Biochemist: Which surface does this nanobody cover on its target, a single-stranded DNA-binding protein from Bacillota?

The target is: MLNKFMVAGRLTADPEIQTKGESRLCKFTIACDRPKRKGEENPETDFFTCTAWNRNADVIVDWFGKGDMVTLVGAVHINRYEKDGQKRSSTEVKVEEIHFNGGKKRENTATTANSYENPYAGTEDDPLF

The starting binder is: QVQLQESGGGLVQAGGSLRLSCAVSGSVSRIISMGWYRQAPGKQREFVASIRPRGRITYRDSVKGRFTISRDNAKNTVYLQMNSLKPEDTAVYYCNAEFPEGGGPYNTEDYWGQGTQVTVSS

This is the structural model for those sequences.
Amino acid sequence: MLNKFMVAGRLTADPEIQTKGESRLCKFTIACDRPKRKGEENPETDFFTCTAWNRNADVIVDWFGKGDMVTLVGAVHINRYEKDGQKRSSTEVKVEEIHFNGGKKRENTATTANSYENPYAGTEDDPLF
Amino acid sequence: QVQLQESGGGLVQAGGSLRLSCAVSGSVSRIISMGWYRQAPGKQREFVASIRPRGRITYRDSVKGRFTISRDNAKNTVYLQMNSLKPEDTAVYYCNAEFPEGGGPYNTEDYWGQGTQVTVSS
């Protein structure tokens, strides 16, 4: 059955990776602002809990930190469970593909306001990157 | 083009130390994943250590606790501090750099240095 979800958003915290047996797991949250309505000062923000395994977990933790934009393709998984005698559900995005969304925050906070400046580049270059 | 220049190899007695350096030059568009591999005569090249773009470090089990990889981003240089060297560490050590190729993090292009000889005598 078709189950595809695509979103671009900013990580809310630096991601952490866990080892579970022979697998690696990274759970992280991205913030995605809705379009701002007329007269509103701030847009509403949706938060998506994401789960990445193995290679995808590595990519998240190795390339992205708090505030970085990421574009994801995945599947929506709804987990059902019981807590304190109540039936509950949680929604998560199981990550299938990770795409860069351009450079780091270089436009605003990078070492230098240049196109694609890498904050790690002393002498050479631009992107995060 | 990216170029890698290794240095720091040599002959050392067992229990001794060496520090390898790998200077990266050329145009880079993003954080480079850097690492060290080694190849002993008659054996296949094997992984030793890596440091990922955001600083996550991985070691081969047999060198964990003895070798330390580090990176100086200002100098575009990666280091391998090798302590408590053993004769089985004798090999040509190669610096490796990986870049994202194209628009995503799943395809990378590898660059290799020419290697530096490390010889550990008994």
């Amino acid at each position: 059955m078709l189950n595809k979800f695509m979103v671009a958003g900013r990580l809310t915290a630096d991601p952490e990776i866990q080892t579970k047996g022979e697998s690696r797991l990274c759970k992280f949250t991205i913030a995605c602002d809705r379009p701002k309505r007329k007269g509103e000062e701030n847009p509403e923000t949706d938060f998506f809990t994401c789960t990445a395994w193995n290679r995808n977990a590595d990519v998240i933790v190795d390339w992205f930190g708090k505030g970085d934009m990421v574009t994801l393709v995945g599947a929506v998984h709804i987990n059902r469970y019981e807590k304190d005698g109540q039936k509950r559900s949680s929604t998560e995005v199981k990550v299938e593909e990770i795409h860069f969304n351009g450079g780091k925050k270089r436009e605003n906070t990078a070492t230098t306001a240049n196109s694609y400046e890498n904050p790690y580049a002393g002498t050479e270059d631009d992107p995060l990157f | 083009q990216v170029q890698l220049q290794e240095s720091g190899g040599g002959l050392v007695q067992a229990g001794g130390s060496l520090r390898l350096s790998c200077a990266v030059s050329g145009s880079v568009s993003r954080i480079i994943s850097m690492g060290w591999y080694r190849q002993a005569p008659g054996k296949q090249r094997e992984f030793v250590a890596s440091i990922r773009p955001r600083g996550r470090i991985t070691y081969r089990d047999s060198v964990k606790g003895r070798f330390t990889i580090s990176r100086d981003n200002a100098k575009n240089t990666v280091y391998l501090q090798m302590n408590s060297l053993k004769p089985e560490d004798t090999a040509v050590y190669y610096c490796n750099a990986e870049f994202p190729e194209g628009g995503g993090p799943y395809n990378t292009e590898d660059y290799w240095g020419q290697g530096t000889q490390v010889t550990v005598s008994s």

Structural biologist: Mainly a helix bearing Arg55, Asp62 and Trp63, and the neighbouring stretch from Glu97 to Phe100. Numbering is sequential along each chain, with no antibody scheme. None of these binders has been made or assayed, so structures and outcomes alike are predictions. Each variant is compared with the reference, the best design so far.

Biochemist: How would you describe the impact of G26R+R30I+G104V on binding?

Structural biologist: Negative, the prediction says. In the reference, CDR1's Arg30 rests on target Trp63 and Phe100, while both glycines only graze the target. The variant has no reliable pose, so the cause is unclear.

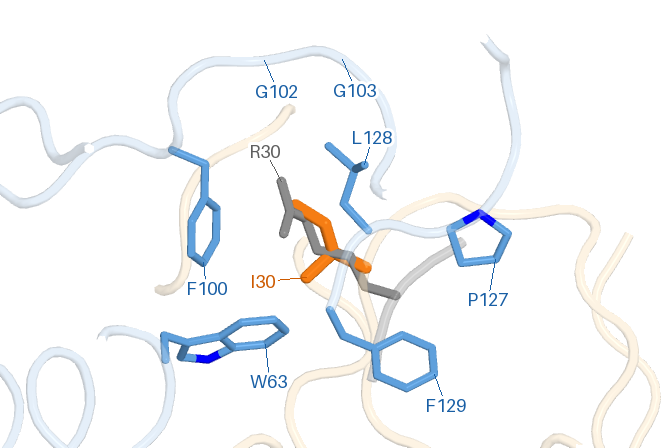
R30I near target Trp63 and Phe100, with the old side chain gray, the new one orange and target residues blue. Only one of the repeated predictions is pictured each time, with dashes for its possible hydrogen bonds; the text follows the consensus of the predictions, so the two can differ.

Biochemist: Does the binder bind better with P100A+P105D?

Structural biologist: No, it is predicted to bind worse. Both CDR3 prolines contact target Phe100, and Pro105 also meets target Val59 and Ile98. No convincing pose emerges, but aspartate's charge plausibly suits that nonpolar patch poorly.

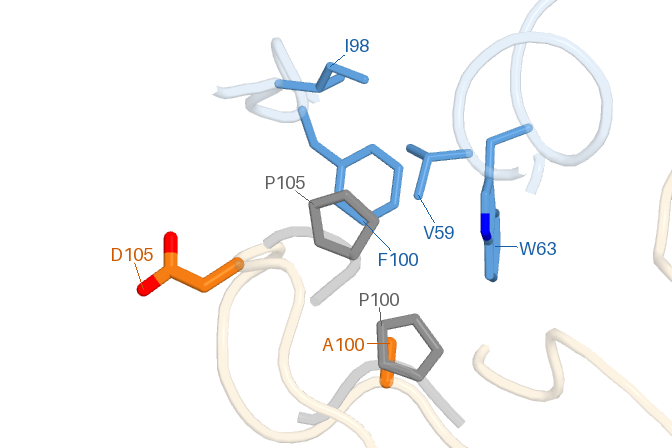
P105D+P100A laid onto the reference pose, near target Val59, Trp63, Ile98 and Phe100.

Biochemist: Can I31V+I32N be regarded as beneficial?

Structural biologist: Yes, it is predicted to help, and becomes the reference. In CDR1, Ile31 only brushed target Trp63, and Ile32 had no stable partner. Now Asn32 packs against and hydrogen-bonds to Trp63. The pose shifts, and Val31 meets Leu128 and Phe129 in the target's tail, making a backbone hydrogen bond with Leu128. Either mutation could be responsible.

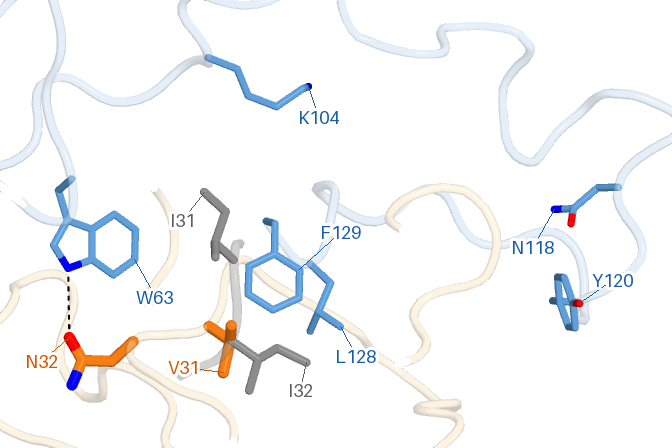
I31V+I32N with target Trp63, Leu128 and Phe129.

Biochemist: What is the impact of G104N+P105L+Y106A?

Structural biologist: Strongly positive in the model, so all three carry forward. Leu105 keeps proline's contacts with target Val59 and Phe100 and adds Trp63, Phe64 and Ile98. Unlike proline, it has a backbone NH, and it pairs with Ile98's backbone. Asn104, replacing a barely engaged glycine, lies against target Glu97 and hydrogen-bonds to that same backbone. Ala106 gives up tyrosine's bonds to target Asn56 and Ile98, but its backbone bonds to target Arg55, which also gains a salt bridge from binder Glu98. Fuller nonpolar packing and backbone pairing probably contribute together.

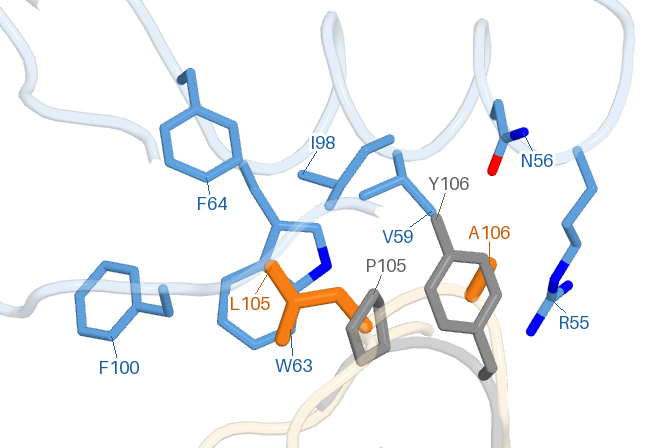
P105L+Y106A among target Arg55, Val59, Trp63, Phe64, Ile98 and Phe100.

Biochemist: Is binding better with F99L+N104M?

Structural biologist: No, predicted binding is far worse, with no dependable pose. Binder Phe99 lay against target Leu128. Methionine cannot hydrogen-bond as asparagine's amide does, which may matter beside the target strand.

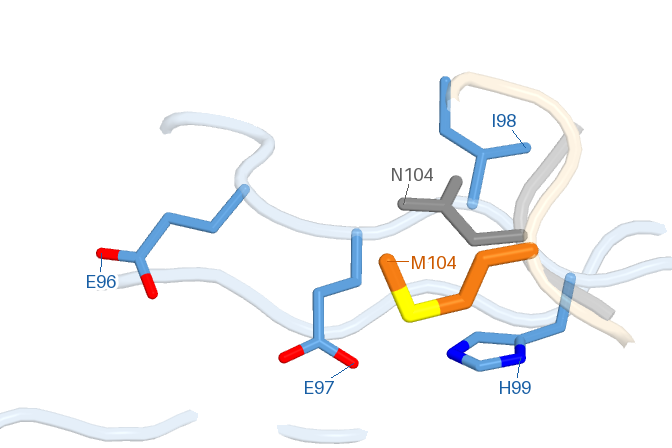
N104M beside target Glu97, Ile98 and His99.

Biochemist: Is R30V+M34F+P100Y beneficial?

Structural biologist: No, it is expected to be very detrimental. Val30 keeps target Trp63 but loses arginine's tail contacts, and Phe34 loses methionine's. Binder Tyr100 meets target Phe100, whereas proline met Trp63. The pose shifts, and no single culprit stands out.

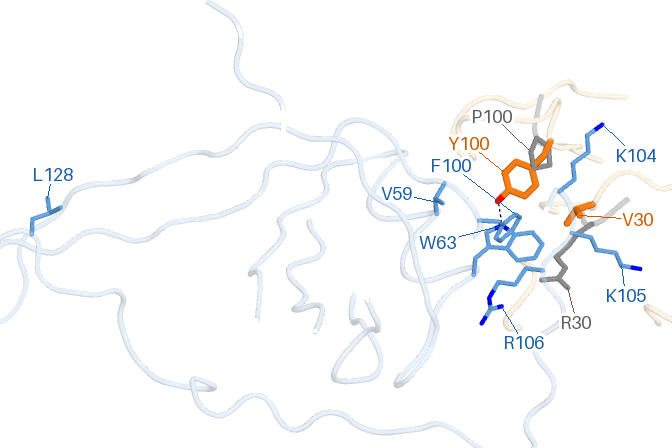
R30V+P100Y near target Trp63, Phe100 and Leu128.

Biochemist: How does R30F+N104K+A106Y affect binding?

Structural biologist: Very negatively, by prediction, and the pose is uncertain. Arg30 touched target Trp63 and the tail, while Asn104 and Ala106 bonded to target Ile98 and Arg55. Tyrosine fitted position 106 earlier, but may not suit the remodelled loop.

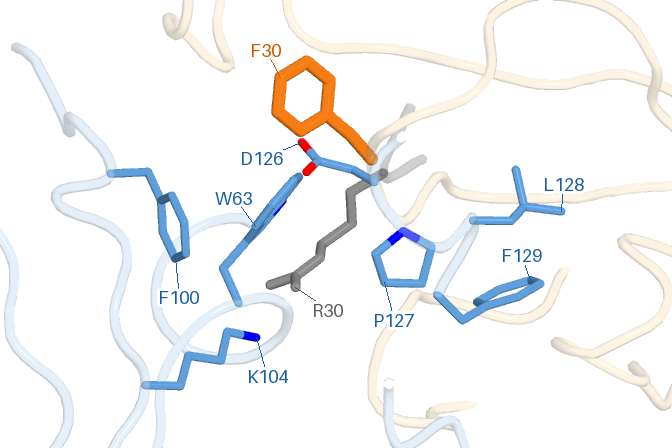
R30F laid onto the reference pose, near target Trp63, Phe100 and Phe129.

Biochemist: Does S27D+L105R improve binding?

Structural biologist: No, computed binding is much worse, without a trustworthy pose. CDR1's Ser27 had no lasting contact, so I suspect Arg105, which would put a charge into the hydrophobic patch that leucine fills.

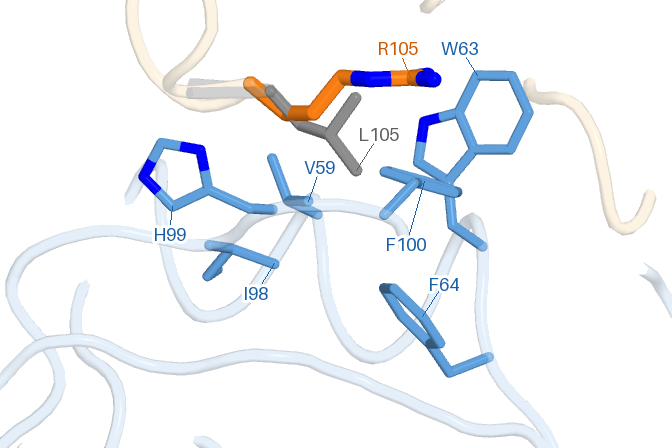
L105R among target Val59, Trp63, Phe64 and Ile98.

Biochemist: Would R56G+N104G+L105Y aid engagement?

Structural biologist: No, the predicted harm is large. Glycine removes CDR2 Arg56's salt bridges to target Asp58 and Asp62, Asn104's amide goes, and tyrosine may be too bulky for leucine's place. With no reliable pose, these remain guesses.

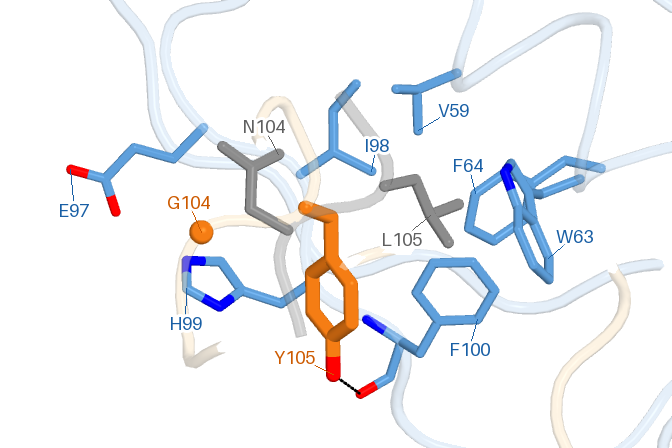
L105Y+N104G near target Trp63, Phe64, Glu97 and Ile98.

Biochemist: What effect does R30I+R52A have?

Structural biologist: Negligible, most likely, so the reference stays. Ile30 rests on target Trp63 and Phe100, and CDR2's Ala52 still touches target Asp62, without arginine's salt bridge. The pose shifts and several tail contacts disappear, suggesting that neither they nor that bridge are essential.

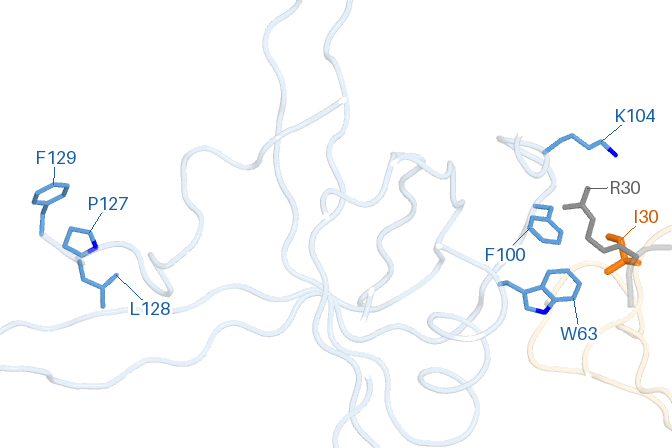
R30I with target Trp63, Phe100 and Leu128.

Biochemist: Does it bind better with V28L+S29T+F99M?

Structural biologist: No, worse in the model. Binder positions 28 and 99 both lose target Leu128 as the pose shifts. Thr29 meets target Lys105, where serine skimmed the tail. Since the previous variant shed tail contacts harmlessly, these losses explain little.

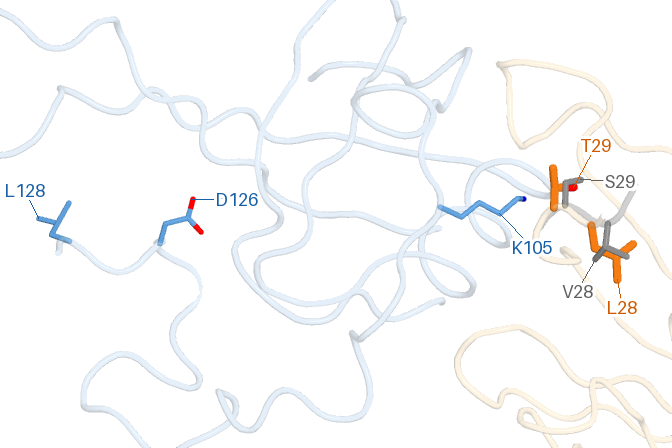
S29T+V28L near target Lys105, Asp126 and Leu128.

Biochemist: Can R30Y+E98D+P100Y be considered helpful?

Structural biologist: No, it is predicted to be highly detrimental. In a shifted pose, Tyr30 keeps target Trp63 and trades the tail for target Phe100, Lys104 and Lys105. Binder Tyr100 touches Trp63, as proline did. Binder Asp98, shorter than glutamate, hardly reaches target Arg55, and losing that salt bridge may outweigh the added packing.

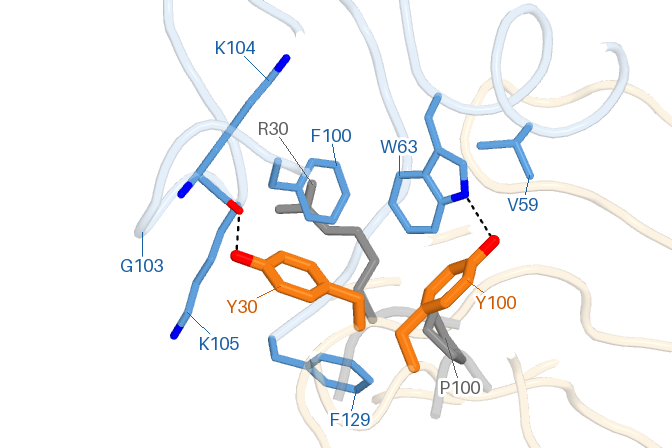
R30Y+P100Y with target Trp63, Phe100, Lys104 and Lys105.

Biochemist: How would you describe R54I+R56L+T108W?

Structural biologist: Strongly negative for predicted binding. CDR2's Arg54 formed a salt bridge with target Asp14, bonded to the backbones of Asp62 and Phe64, and packed against Trp63. Isoleucine only touches Asp62. Leu56 loses both of arginine's salt bridges, and CDR3's Trp108 swaps a hydrogen bond to target Arg55 for packing. Binder Arg52 picks up target Asp58, but this acidic surface seems poorly served by hydrocarbon side chains.

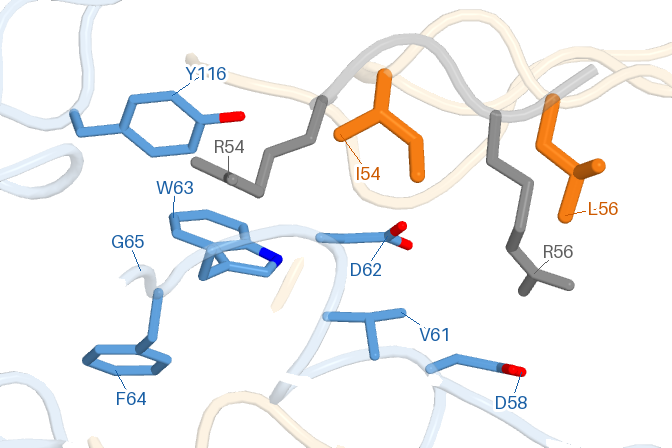
R54I+R56L near target Asp58, Asp62, Trp63 and Phe64.

Biochemist: Is binding improved by R54L+N104Q?

Structural biologist: No, it is expected to be far worse. Gln104 retains asparagine's contacts. Leu54 preserves the packing and the backbone bond to target Asp62, but loses the Asp14 salt bridge and the bond to Phe64's backbone. That points to arginine's charged tip, although glutamine could contribute.

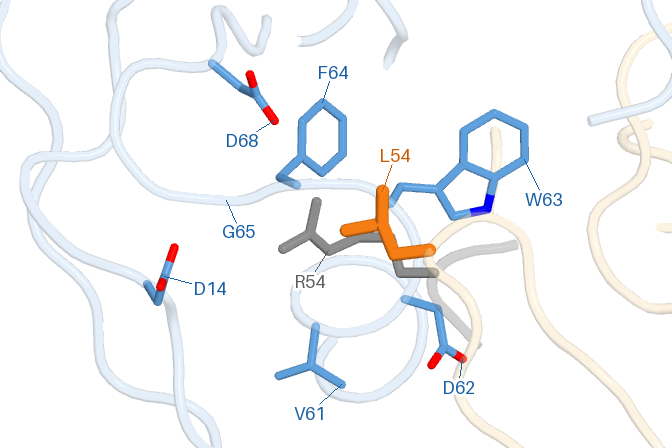
R54L with target Asp14, Asp62, Trp63 and Phe64.

Biochemist: Is G26N+R54H+P100E good for engagement?

Structural biologist: No, it is very detrimental by prediction, with no credible pose. Binder Gly26 had no regular partner, and Pro100 rested on target Trp63. Histidine, shorter and mostly neutral, probably cannot replace arginine's bridge to target Asp14.

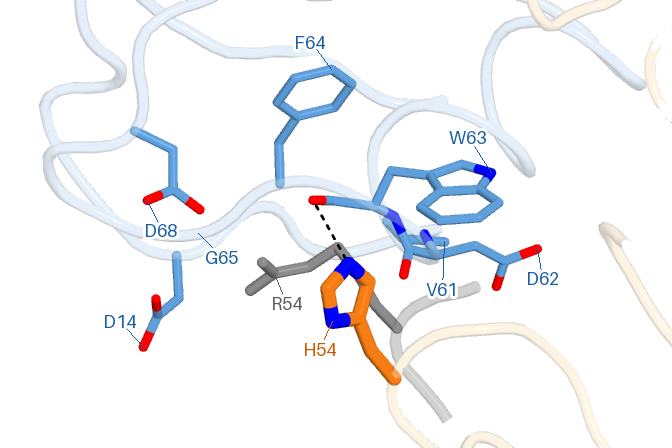
R54H near target Asp14, Asp62 and Phe64.

Biochemist: What is the impact of S33T+R52A+G103S?

Structural biologist: Positive in the prediction, and it becomes the reference. CDR3's Ser103 keeps glycine's backbone bond to target His99 and adds another hydrogen bond to it. Thr33 grazes target Asp62, where serine made no steady contact, and Ala52 again touches Asp62 without a salt bridge. The pose shifts, shedding tail contacts, while binder Asn32 packs against Trp63 and Arg56 against target Val61. Serine's hydroxyl is a plausible contributor, but no variant isolates it.

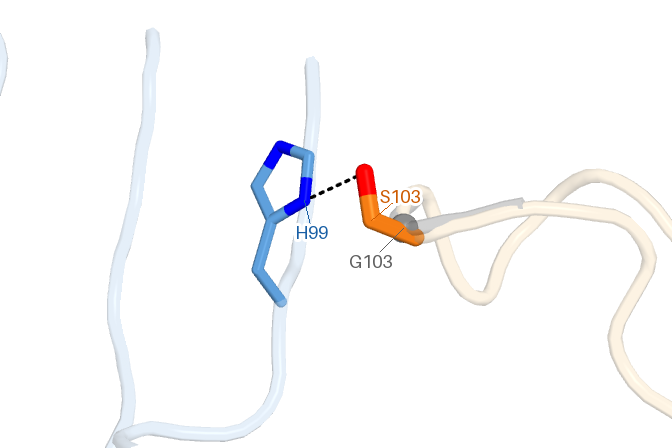
G103S beside target His99.

Biochemist: Which design is best overall?

Structural biologist: That last one, carrying I31V+I32N+S33T+R52A+G103S+G104N+P105L+Y106A. Its interface is confidently modelled, and its predicted binding is far better than the starting binder's.

Its sequence is: QVQLQESGGGLVQAGGSLRLSCAVSGSVSRVNTMGWYRQAPGKQREFVASIAPRGRITYRDSVKGRFTISRDNAKNTVYLQMNSLKPEDTAVYYCNAEFPEGSNLANTEDYWGQGTQVTVSS

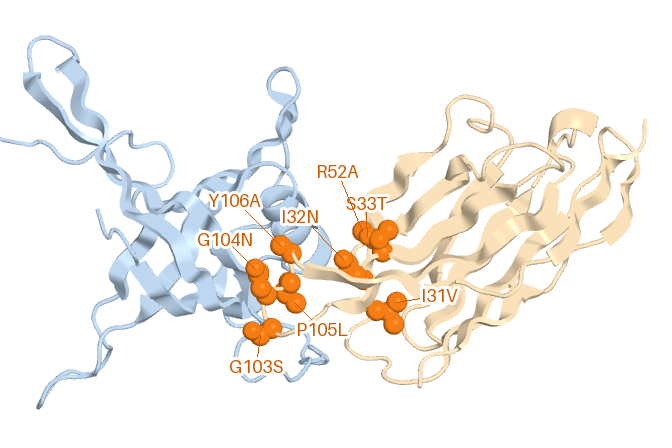
The final complex, with the target pale blue, the binder pale orange and side chains that differ from the start as orange spheres.

Biochemist: So what does this target want from a binder?

Structural biologist: The predictions favor leucine at binder position 105, filling the patch of target Val59, Trp63, Phe64, Ile98 and Phe100. Beside it, they favor small polar residues, Ser103 and Asn104, bonding to the target strand, and Ala106, whose backbone meets target Arg55. Binder Glu98 has the reach to pair with Arg55, and Asn32 bonds to Trp63. In CDR2, they favor Arg54 facing target Asp14, and Arg56 facing Asp58 and Asp62, while position 52 tolerates alanine.

They argue against charged or aromatic residues at 105, replacing Arg54 or Arg56, shortening Glu98, and relying on the target's tail. Because mutations always come in groups here, each preference is an inference.